# Minibinder mutants against a Bacteroidota cupin domain-containing protein

The target is a cupin domain-containing protein from Bacteroidota.

Target sequence: MKAYRLFTTADGHSAFEEGKITTLQHIAADYFFIQEDDASRLAFDWHPAPRRQVVITLRGTLEFTVTDGSTFLLQPGDILVAADISGSGHKWRRLSEESWVRAYVVLEDGKDDGFVVNGK

Starting binder: GPAKFEVELTEEILRKAVEAARKEPPKQYRVEASPSPAKKEPQRVETPGDLIVYAPPGYEPKITPNKDDQ

Predicted complex (target, then binder):
Amino acid sequence: MKAYRLFTTADGHSAFEEGKITTLQHIAADYFFIQEDDASRLAFDWHPAPRRQVVITLRGTLEFTVTDGSTFLLQPGDILVAADISGSGHKWRRLSEESWVRAYVVLEDGKDDGFVVNGK
Amino acid sequence: GPAKFEVELTEEILRKAVEAARKEPPKQYRVEASPSPAKKEPQRVETPGDLIVYAPPGYEPKITPNKDDQ
């Protein structure tokens, strides 16, 4: 499964890695929910992840921007491991006409997220 | 402490969930665990949108409207 991981750099900023979650996962979670934004929600300005969570994109296409201005896309079937829980954070904007529909899996503290960075 | 769910995620589960959402977007919801001492084994729940969640022993799943804002 194609994935990106957001993390906080040593200087308090967000960066990302491209990778995958390729194994069958039983992800320990404090809770789980599905979210759909209001149709008028086109963007969300700079914010850190509120907690370590796996974000599963089911519908919509989003552009995420990290601190150095680099970007990545989340499309249906893409996974985001949001672990930039401190610092300046990231922002996103919706590129699709469809609203972003996603599932959040809130990770247990100290548990592995199952992310494997691409060999680059 | 709080109940700890397990979410099962595979390429097959993900593909099915994406296809289902393409046809009909799932409703917003949250899965919560309610204490249920009689439940001695994990409770498997298929959610709207075809994701699979396990409530821990001693709990039963409760689906409620989601009001979390992210």

All structures and effects on binding here are computed, not measured, and reflect how a structure prediction model judges the interface.

1. Leu9Phe, in a binder loop, is predicted to leave binding about the same. Leu9 lies against target Met1 and Ile56 and shares a backbone hydrogen bond with Gln25. The phenylalanine keeps Ile56 and trades the others for Leu24 and Ile27, apparently an even exchange on this greasy patch. The starting binder remains the baseline.

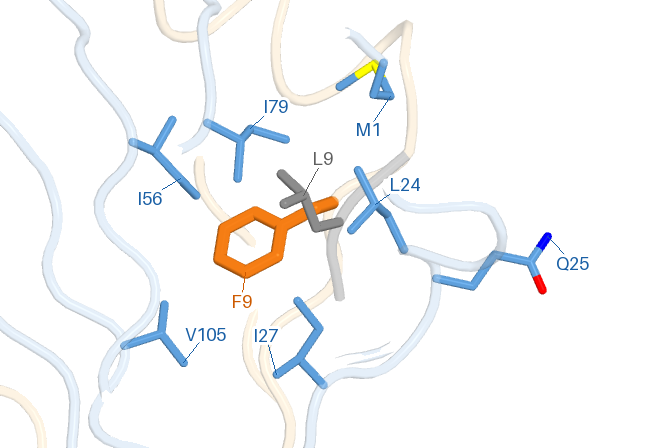
Leu9Phe near target Met1, Leu24, Ile27 and Ile56, with the old side chain gray, the new one orange and target residues blue. Dashes in these pictures mark polar contacts in a single prediction; the text goes by what most predictions agree on, which may be fewer bonds.

2. Ala3Pro, in the binder's N-terminal loop, is predicted to improve binding. The alanine only grazes target Ala29 and Asp30, whereas the proline rests on Ala28. Binder Phe5 adds contacts with target Asp30 and Phe32, and the backbone of binder Gly1 bonds to target Lys111, though binder Lys4 leaves target Glu108. Proline's restricted backbone may help seat the whole segment. This mutant becomes the baseline.

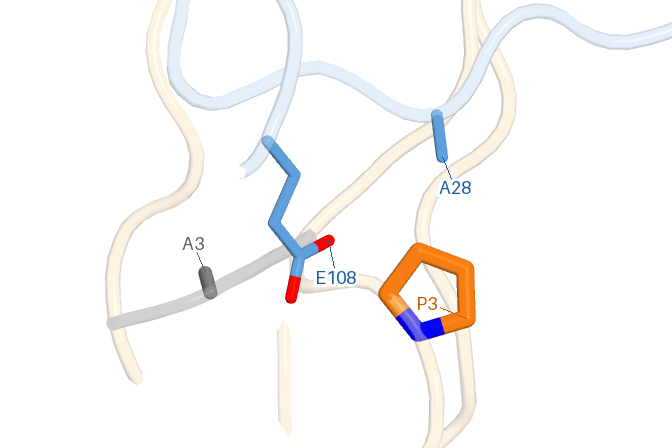
Ala3Pro with target Ala28 and Glu108, the old binder overlaid on the new pose.

3. Phe5Asp, in the same loop, is predicted to impair binding severely. Phe5 pairs its backbone with target Ala29 and covers the stretch from Ala29 to Phe32. The mutant cannot be placed reliably, so its contacts are unknown, but a short, charged side chain is presumably a poor substitute for a ring beside two aromatic residues. Phe5 stays.

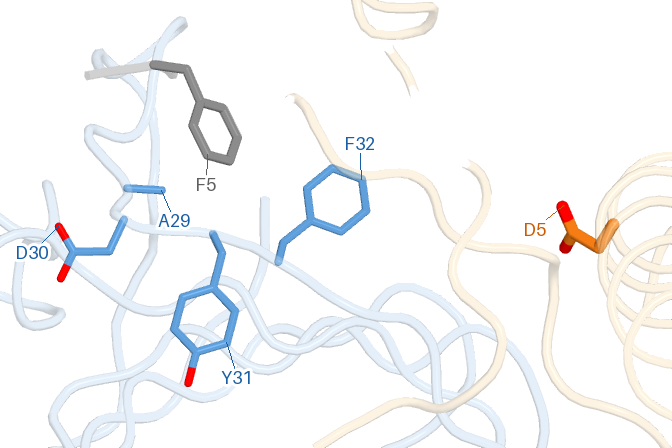
Phe5Asp overlaid on the earlier pose, beside target Ala29, Asp30, Tyr31 and Phe32.

4. Together, Ala17Asp in the binder's helix and Asn66Tyr in its C-terminal loop are predicted to impair binding. Residue 17 skims target Leu58 either way. Tyr66 still meets target Phe33 but lacks the asparagine's hydrogen bond to the Ile34 backbone. That loss or the charge near a leucine could be responsible, and a new salt bridge from binder Asp69 to target Arg41 does not compensate. Neither edit is kept.

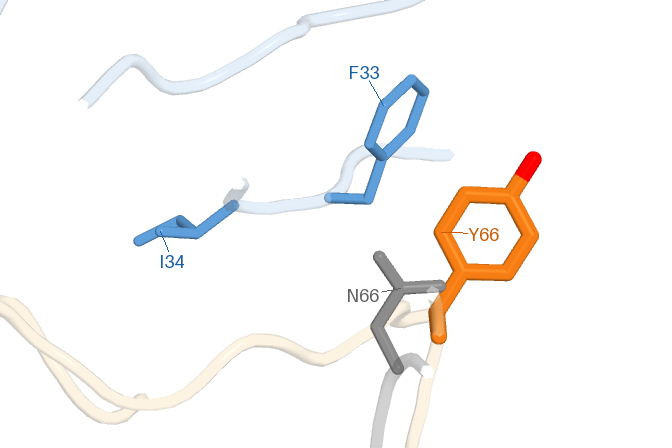
Asn66Tyr beside target Phe33 and Ile34.

5. The loop edits Leu9Trp and Gln28Phe are jointly predicted to impair binding sharply. Trp9 keeps target Ile56 and reaches Val105, but gives up Met1, Ile27 and the backbone bond to Gln25. Gln28 runs along target Ile34 to Glu36 and hydrogen-bonds to the Glu36 backbone, while Phe28 touches only Gln35. Each ring costs a hydrogen bond, so either could be at fault, and both are dropped.

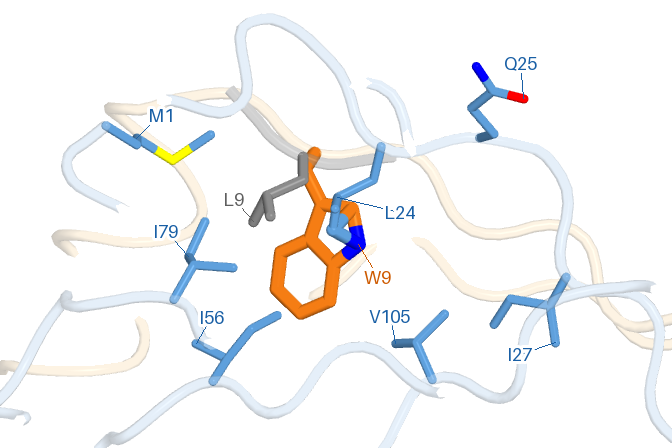
Leu9Trp among target Met1, Gln25, Ile27, Ile56 and Val105.

6. With Arg22Lys in the binder's helix, predicted binding is essentially unchanged. Both side chains are long and positive, and both only brush target Arg59, so there seems little to gain or lose. The baseline keeps arginine.

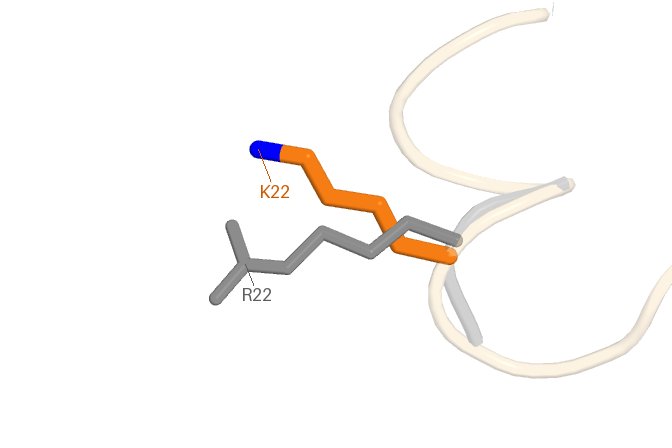
Arg22Lys, with no target residue close enough to draw.

7. Leu9His is predicted to impair binding. The histidine hydrogen-bonds to the backbone of target Gln25 and lies along Gln25 to Ile27, but loses the leucine's contacts with Met1 and Ile56. Since phenylalanine is tolerated here, polarity is a likelier problem than the ring shape. Leucine is retained.

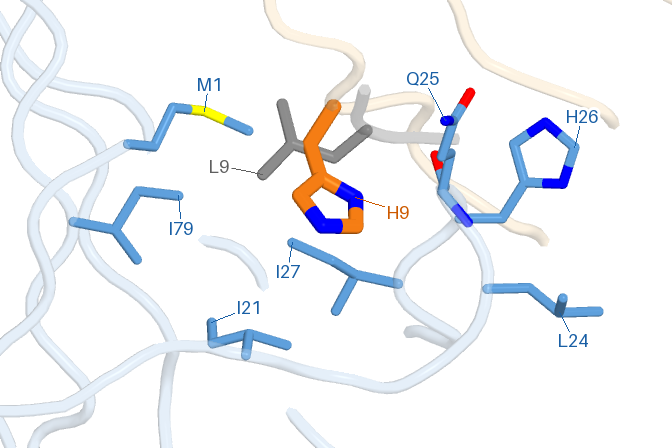
Leu9His near target Met1, Gln25, His26 and Ile27.

8. The helix edit Val18Leu makes no appreciable difference to predicted binding. Leucine keeps the valine's contacts with target Leu58 and Pro76 and adds Gly77, while binder Ala21 and Arg22 gain contacts with target Arg59. The extra carbon appears to fit without contributing much, and the baseline stands.

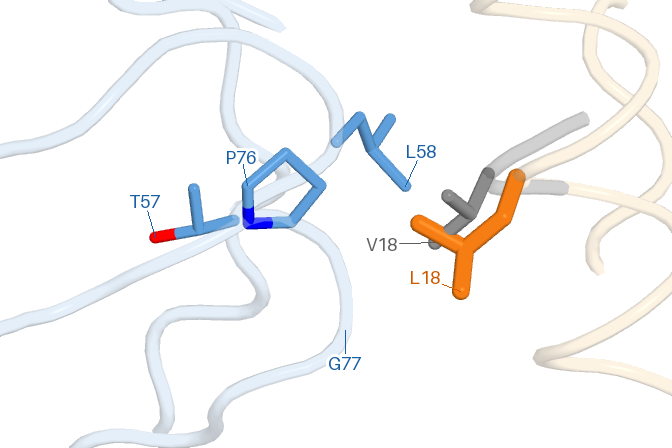
Val18Leu beside target Thr57, Leu58, Pro76 and Gly77.

9. A mutant combining Val18Tyr with Leu51Phe, in the binder's fourth strand, is predicted to improve binding. Tyr18 leaves target Pro76 and spans Ile56, Leu58 and Gly77. Where Leu51 meets only target Phe32, Phe51 also reaches Ile34, Leu58 and Ala103. The two rings plausibly cover this hydrophobic surface more fully, though this mutant cannot divide the credit. Both edits enter the baseline.

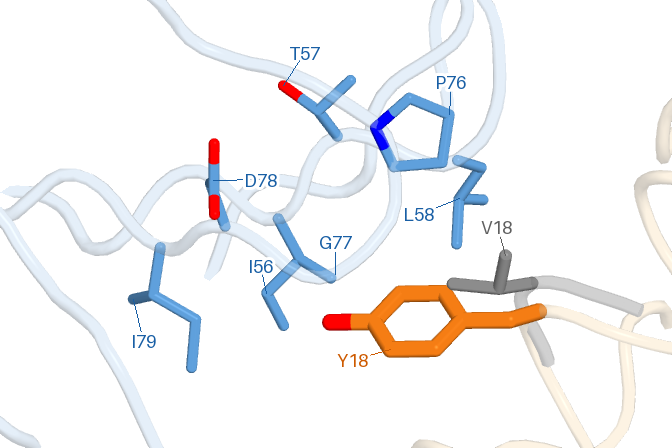
Val18Tyr with target Ile56, Leu58, Pro76 and Gly77.

10. Val7Phe and Glu32Leu, in the binder's first and second strands, are predicted to impair binding greatly. Phe7 preserves the backbone pairing with target Ile27 and the contacts with Phe32 and Val105, and adds Ala29. However, binder Phe5 loses target Phe32 and binder Leu9 loses target Ile56, suggesting that the ring displaces its neighbours. Binder residue 32 stays marginal near target Tyr31, but its edit cannot be cleared. Neither is carried forward.

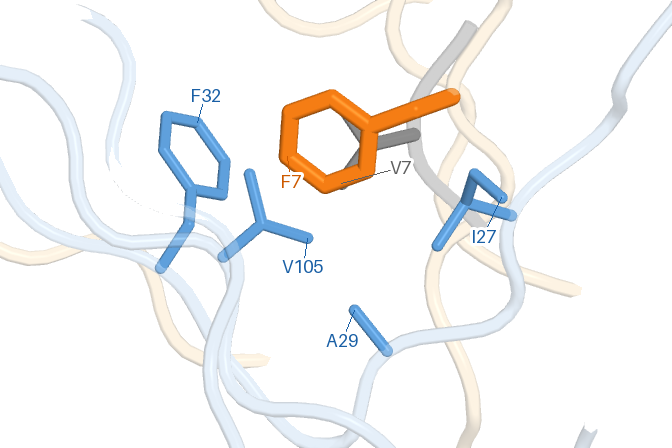
Val7Phe among target Ile27, Ala29, Phe32 and Val105.

11. Predicted binding holds about level with Asp68His in the binder's tail. The aspartate leans on target Phe33, and the histidine finds no consistent partner. That contact may be dispensable, or offset by new hydrogen bonds from binder Leu9 and Tyr18 to the target backbone at Leu24 and Gly77. Asp68 stays.

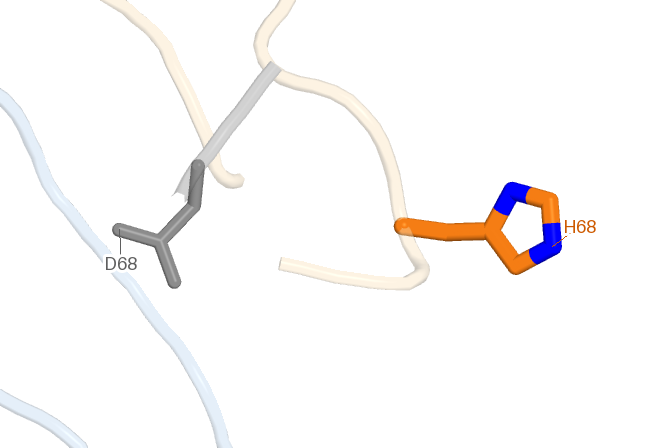
Asp68His, the old binder overlaid on the new pose, with no target residue near enough to draw.

12. In the binder's second strand, Arg30Tyr is predicted to impair binding. Arginine lies across target Tyr31 and Phe33, but tyrosine meets only Phe33, and binder Phe5 loses its packing against target Ala29, Tyr31 and Phe32. A long, flexible side chain may bridge the two target rings better than a rigid one. The edit is discarded.

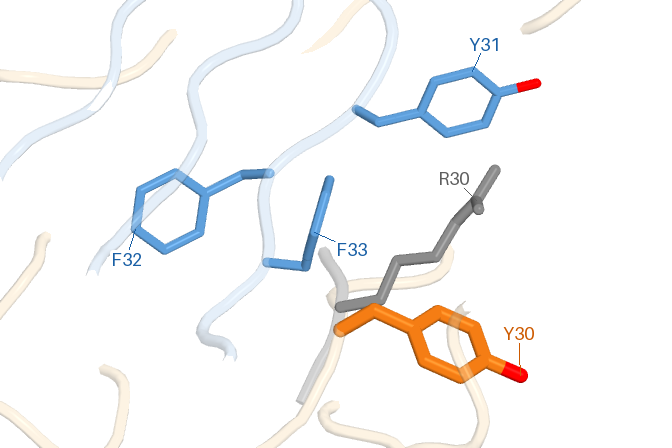
Arg30Tyr beside target Tyr31, Phe32 and Phe33.

13. Gln70Phe, at the binder's C-terminus, is predicted to impair binding. The glutamine makes only glancing contacts, including target Gln35, Asp37, Arg41 and Arg102. The phenylalanine makes fewer, and binder Asp68 comes off target Phe33. These largely polar surroundings may prefer an amide, although such faint contacts explain little. Gln70 is kept.

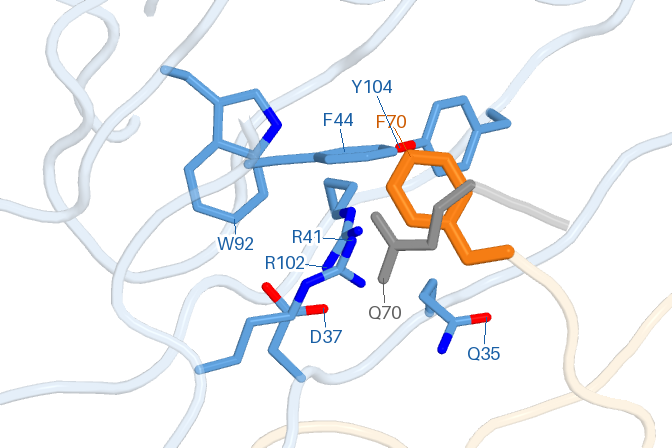
Gln70Phe near target Gln35, Asp37, Arg41 and Arg102.

14. Ala17Val, in the binder's helix, is predicted to improve binding substantially. Valine, like alanine, hardly reaches target Leu58, so the local contacts do not explain the size of the effect. Farther away, binder Gln28 gains target Ile34 and binder Gln70 gains target Phe33. The larger side chain may act indirectly by adjusting the binder's own packing. This is the new baseline.

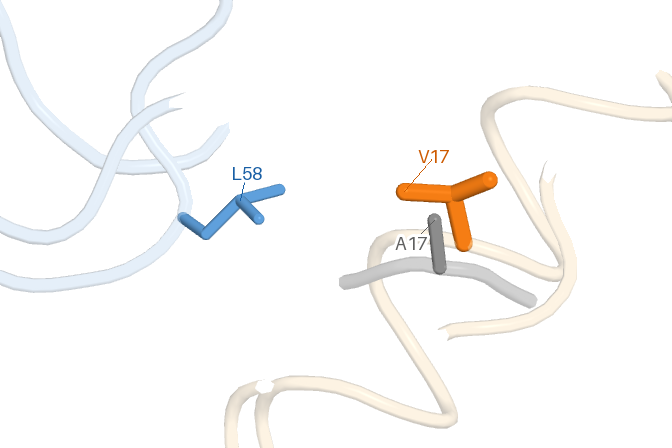
Ala17Val near target Leu58.

15. Tyr29Ile in the binder's second strand, paired with Pro56Ala in a loop, is predicted to impair binding severely. Ile29 retains the tyrosine's contacts with target Phe32 and Ile34, including the backbone pairing, and binder residue 56 has no stable target contact in either form. Binder Phe5 does slip off target Phe32. Reduced aromatic surface or a looser loop might matter, but the contacts do not settle it. Both edits are dropped.

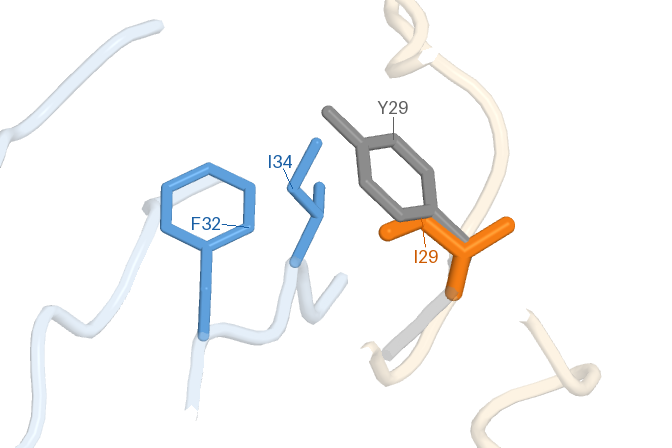
Tyr29Ile beside target Phe32 and Ile34.

16. Tyr18Val, which restores the starting residue, is predicted to impair binding by a wide margin. Valine touches only target Pro76, abandoning Ile56, Leu58 and Gly77, and binder Pro3 and Phe5 also lose contacts. With Phe51 still present, this isolates Tyr18 as important in the current baseline, probably because it reaches surface that valine cannot. The tyrosine stays.

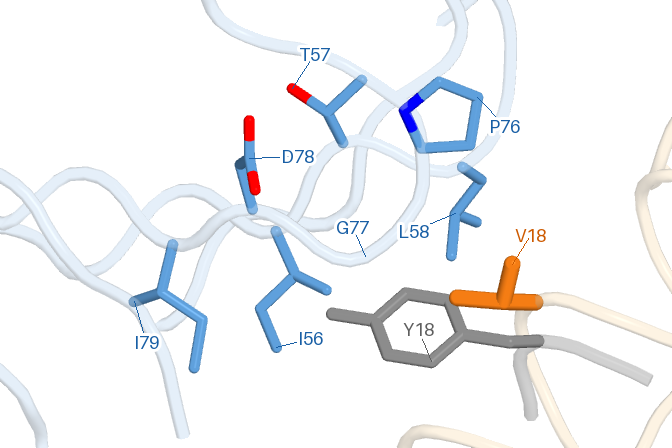
Tyr18Val with target Ile56, Leu58, Pro76 and Gly77.

17. Combining Val31Trp in the binder's second strand with Asp68Ser is predicted to impair binding heavily. Trp31 keeps the backbone pairing and packing with target Phe32 and spreads onto Phe33 and Ile34, while binder Pro3 and Phe5 lose contacts, possibly through crowding. Ser68 gives up target Phe33 and the salt bridge that Asp68 makes with target Arg51 in this baseline. Either edit could contribute, and neither is kept.

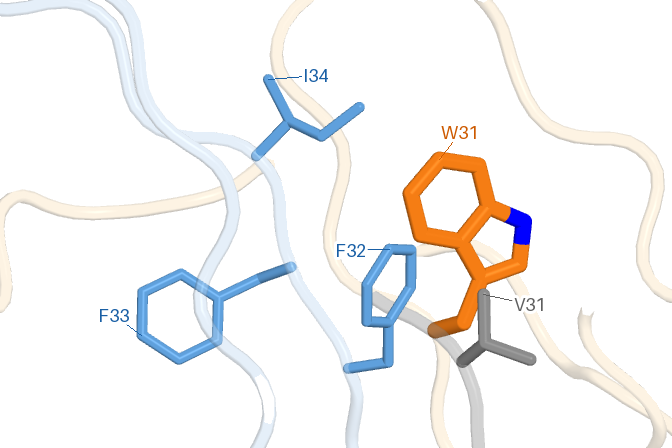
Val31Trp beside target Phe32, Phe33 and Ile34.

18. On its own, Asn66Phe is predicted to impair binding. The ring still contacts target Phe33 but cannot replace the amide's hydrogen bond to the Ile34 backbone, and binder Asp69 loses its polar links to target Gln35 and Arg41. Tyrosine at this position forfeits the same bond, which suggests that asparagine helps pin the tail. The baseline is unchanged.

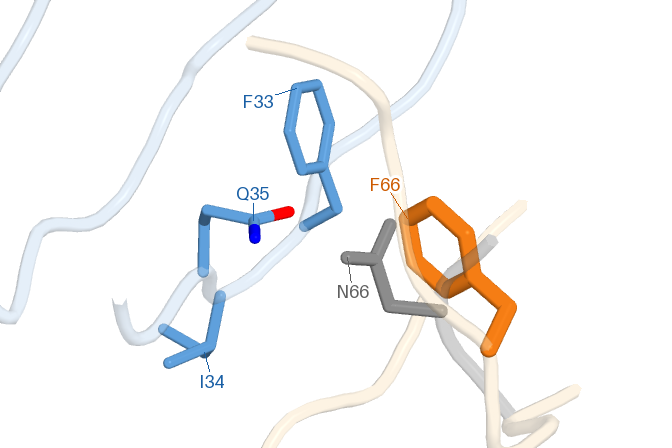
Asn66Phe near target Phe33, Ile34 and Gln35.

19. Phe5Leu with Tyr29Glu is predicted to impair binding drastically. In the baseline both binder rings contact target Phe32, and their backbones pair with target Ala29 and Ile34, respectively. The mutant has no dependable placement on the target. Removing both rings and putting a charge by a hydrophobic surface is a plausible cause, though the edits cannot be separated. Neither is adopted.

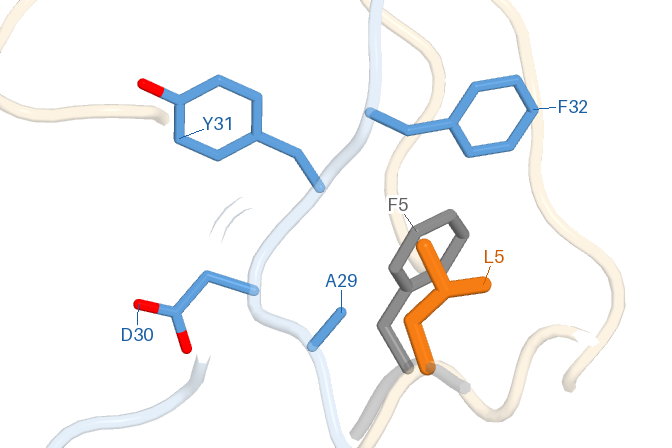
Phe5Leu overlaid on the earlier pose, beside target Ala29, Asp30, Tyr31 and Phe32.

The best design is mutant 14, which carries Ala3Pro, Ala17Val, Val18Tyr and Leu51Phe. Its interface is modelled confidently, and it is predicted to bind far better than the starting binder.

Final binder: GPPKFEVELTEEILRKVYEAARKEPPKQYRVEASPSPAKKEPQRVETPGDFIVYAPPGYEPKITPNKDDQ

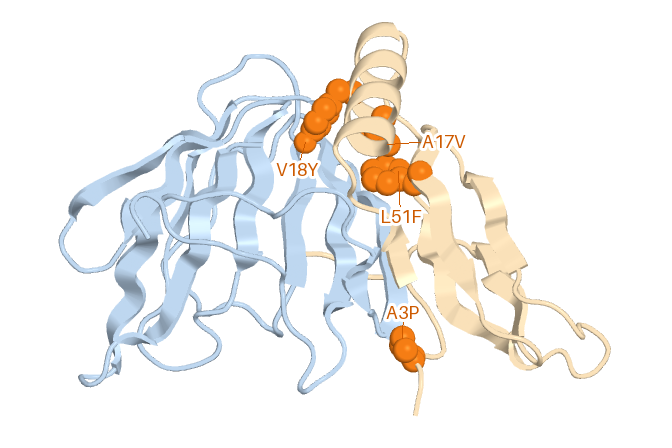
The final complex, with the target pale blue, the binder pale orange and side chains that differ from the start as orange spheres.

The predictions favor a binder that pairs its backbone with two stretches of the target: binder Phe5, Val7 and Leu9 with target Ala29, Ile27 and Gln25, and binder Tyr29 and Val31 with target Ile34 and Phe32. They also favor aromatic cover for the hydrophobic surface formed by target Phe32, Ile34, Ile56 and Leu58. Single edits support binder Phe5 and Tyr18, while the evidence for Tyr29 and Phe51 comes only from paired edits. At the margins, the binder does better with proline at position 3 and valine at 17, and position 9 accepts leucine or phenylalanine.

The same predictions argue against aspartate at binder position 5, histidine at 9, and aromatic replacements for Arg30, Asn66 or Gln70. Mutants with large rings at binder positions 7, 28 or 31, or tryptophan at 9, also fare badly, although each carries a second edit. Added bulk seems useful where it reaches uncovered hydrophobic surface without displacing neighbours or sacrificing hydrogen bonds to the target's backbone.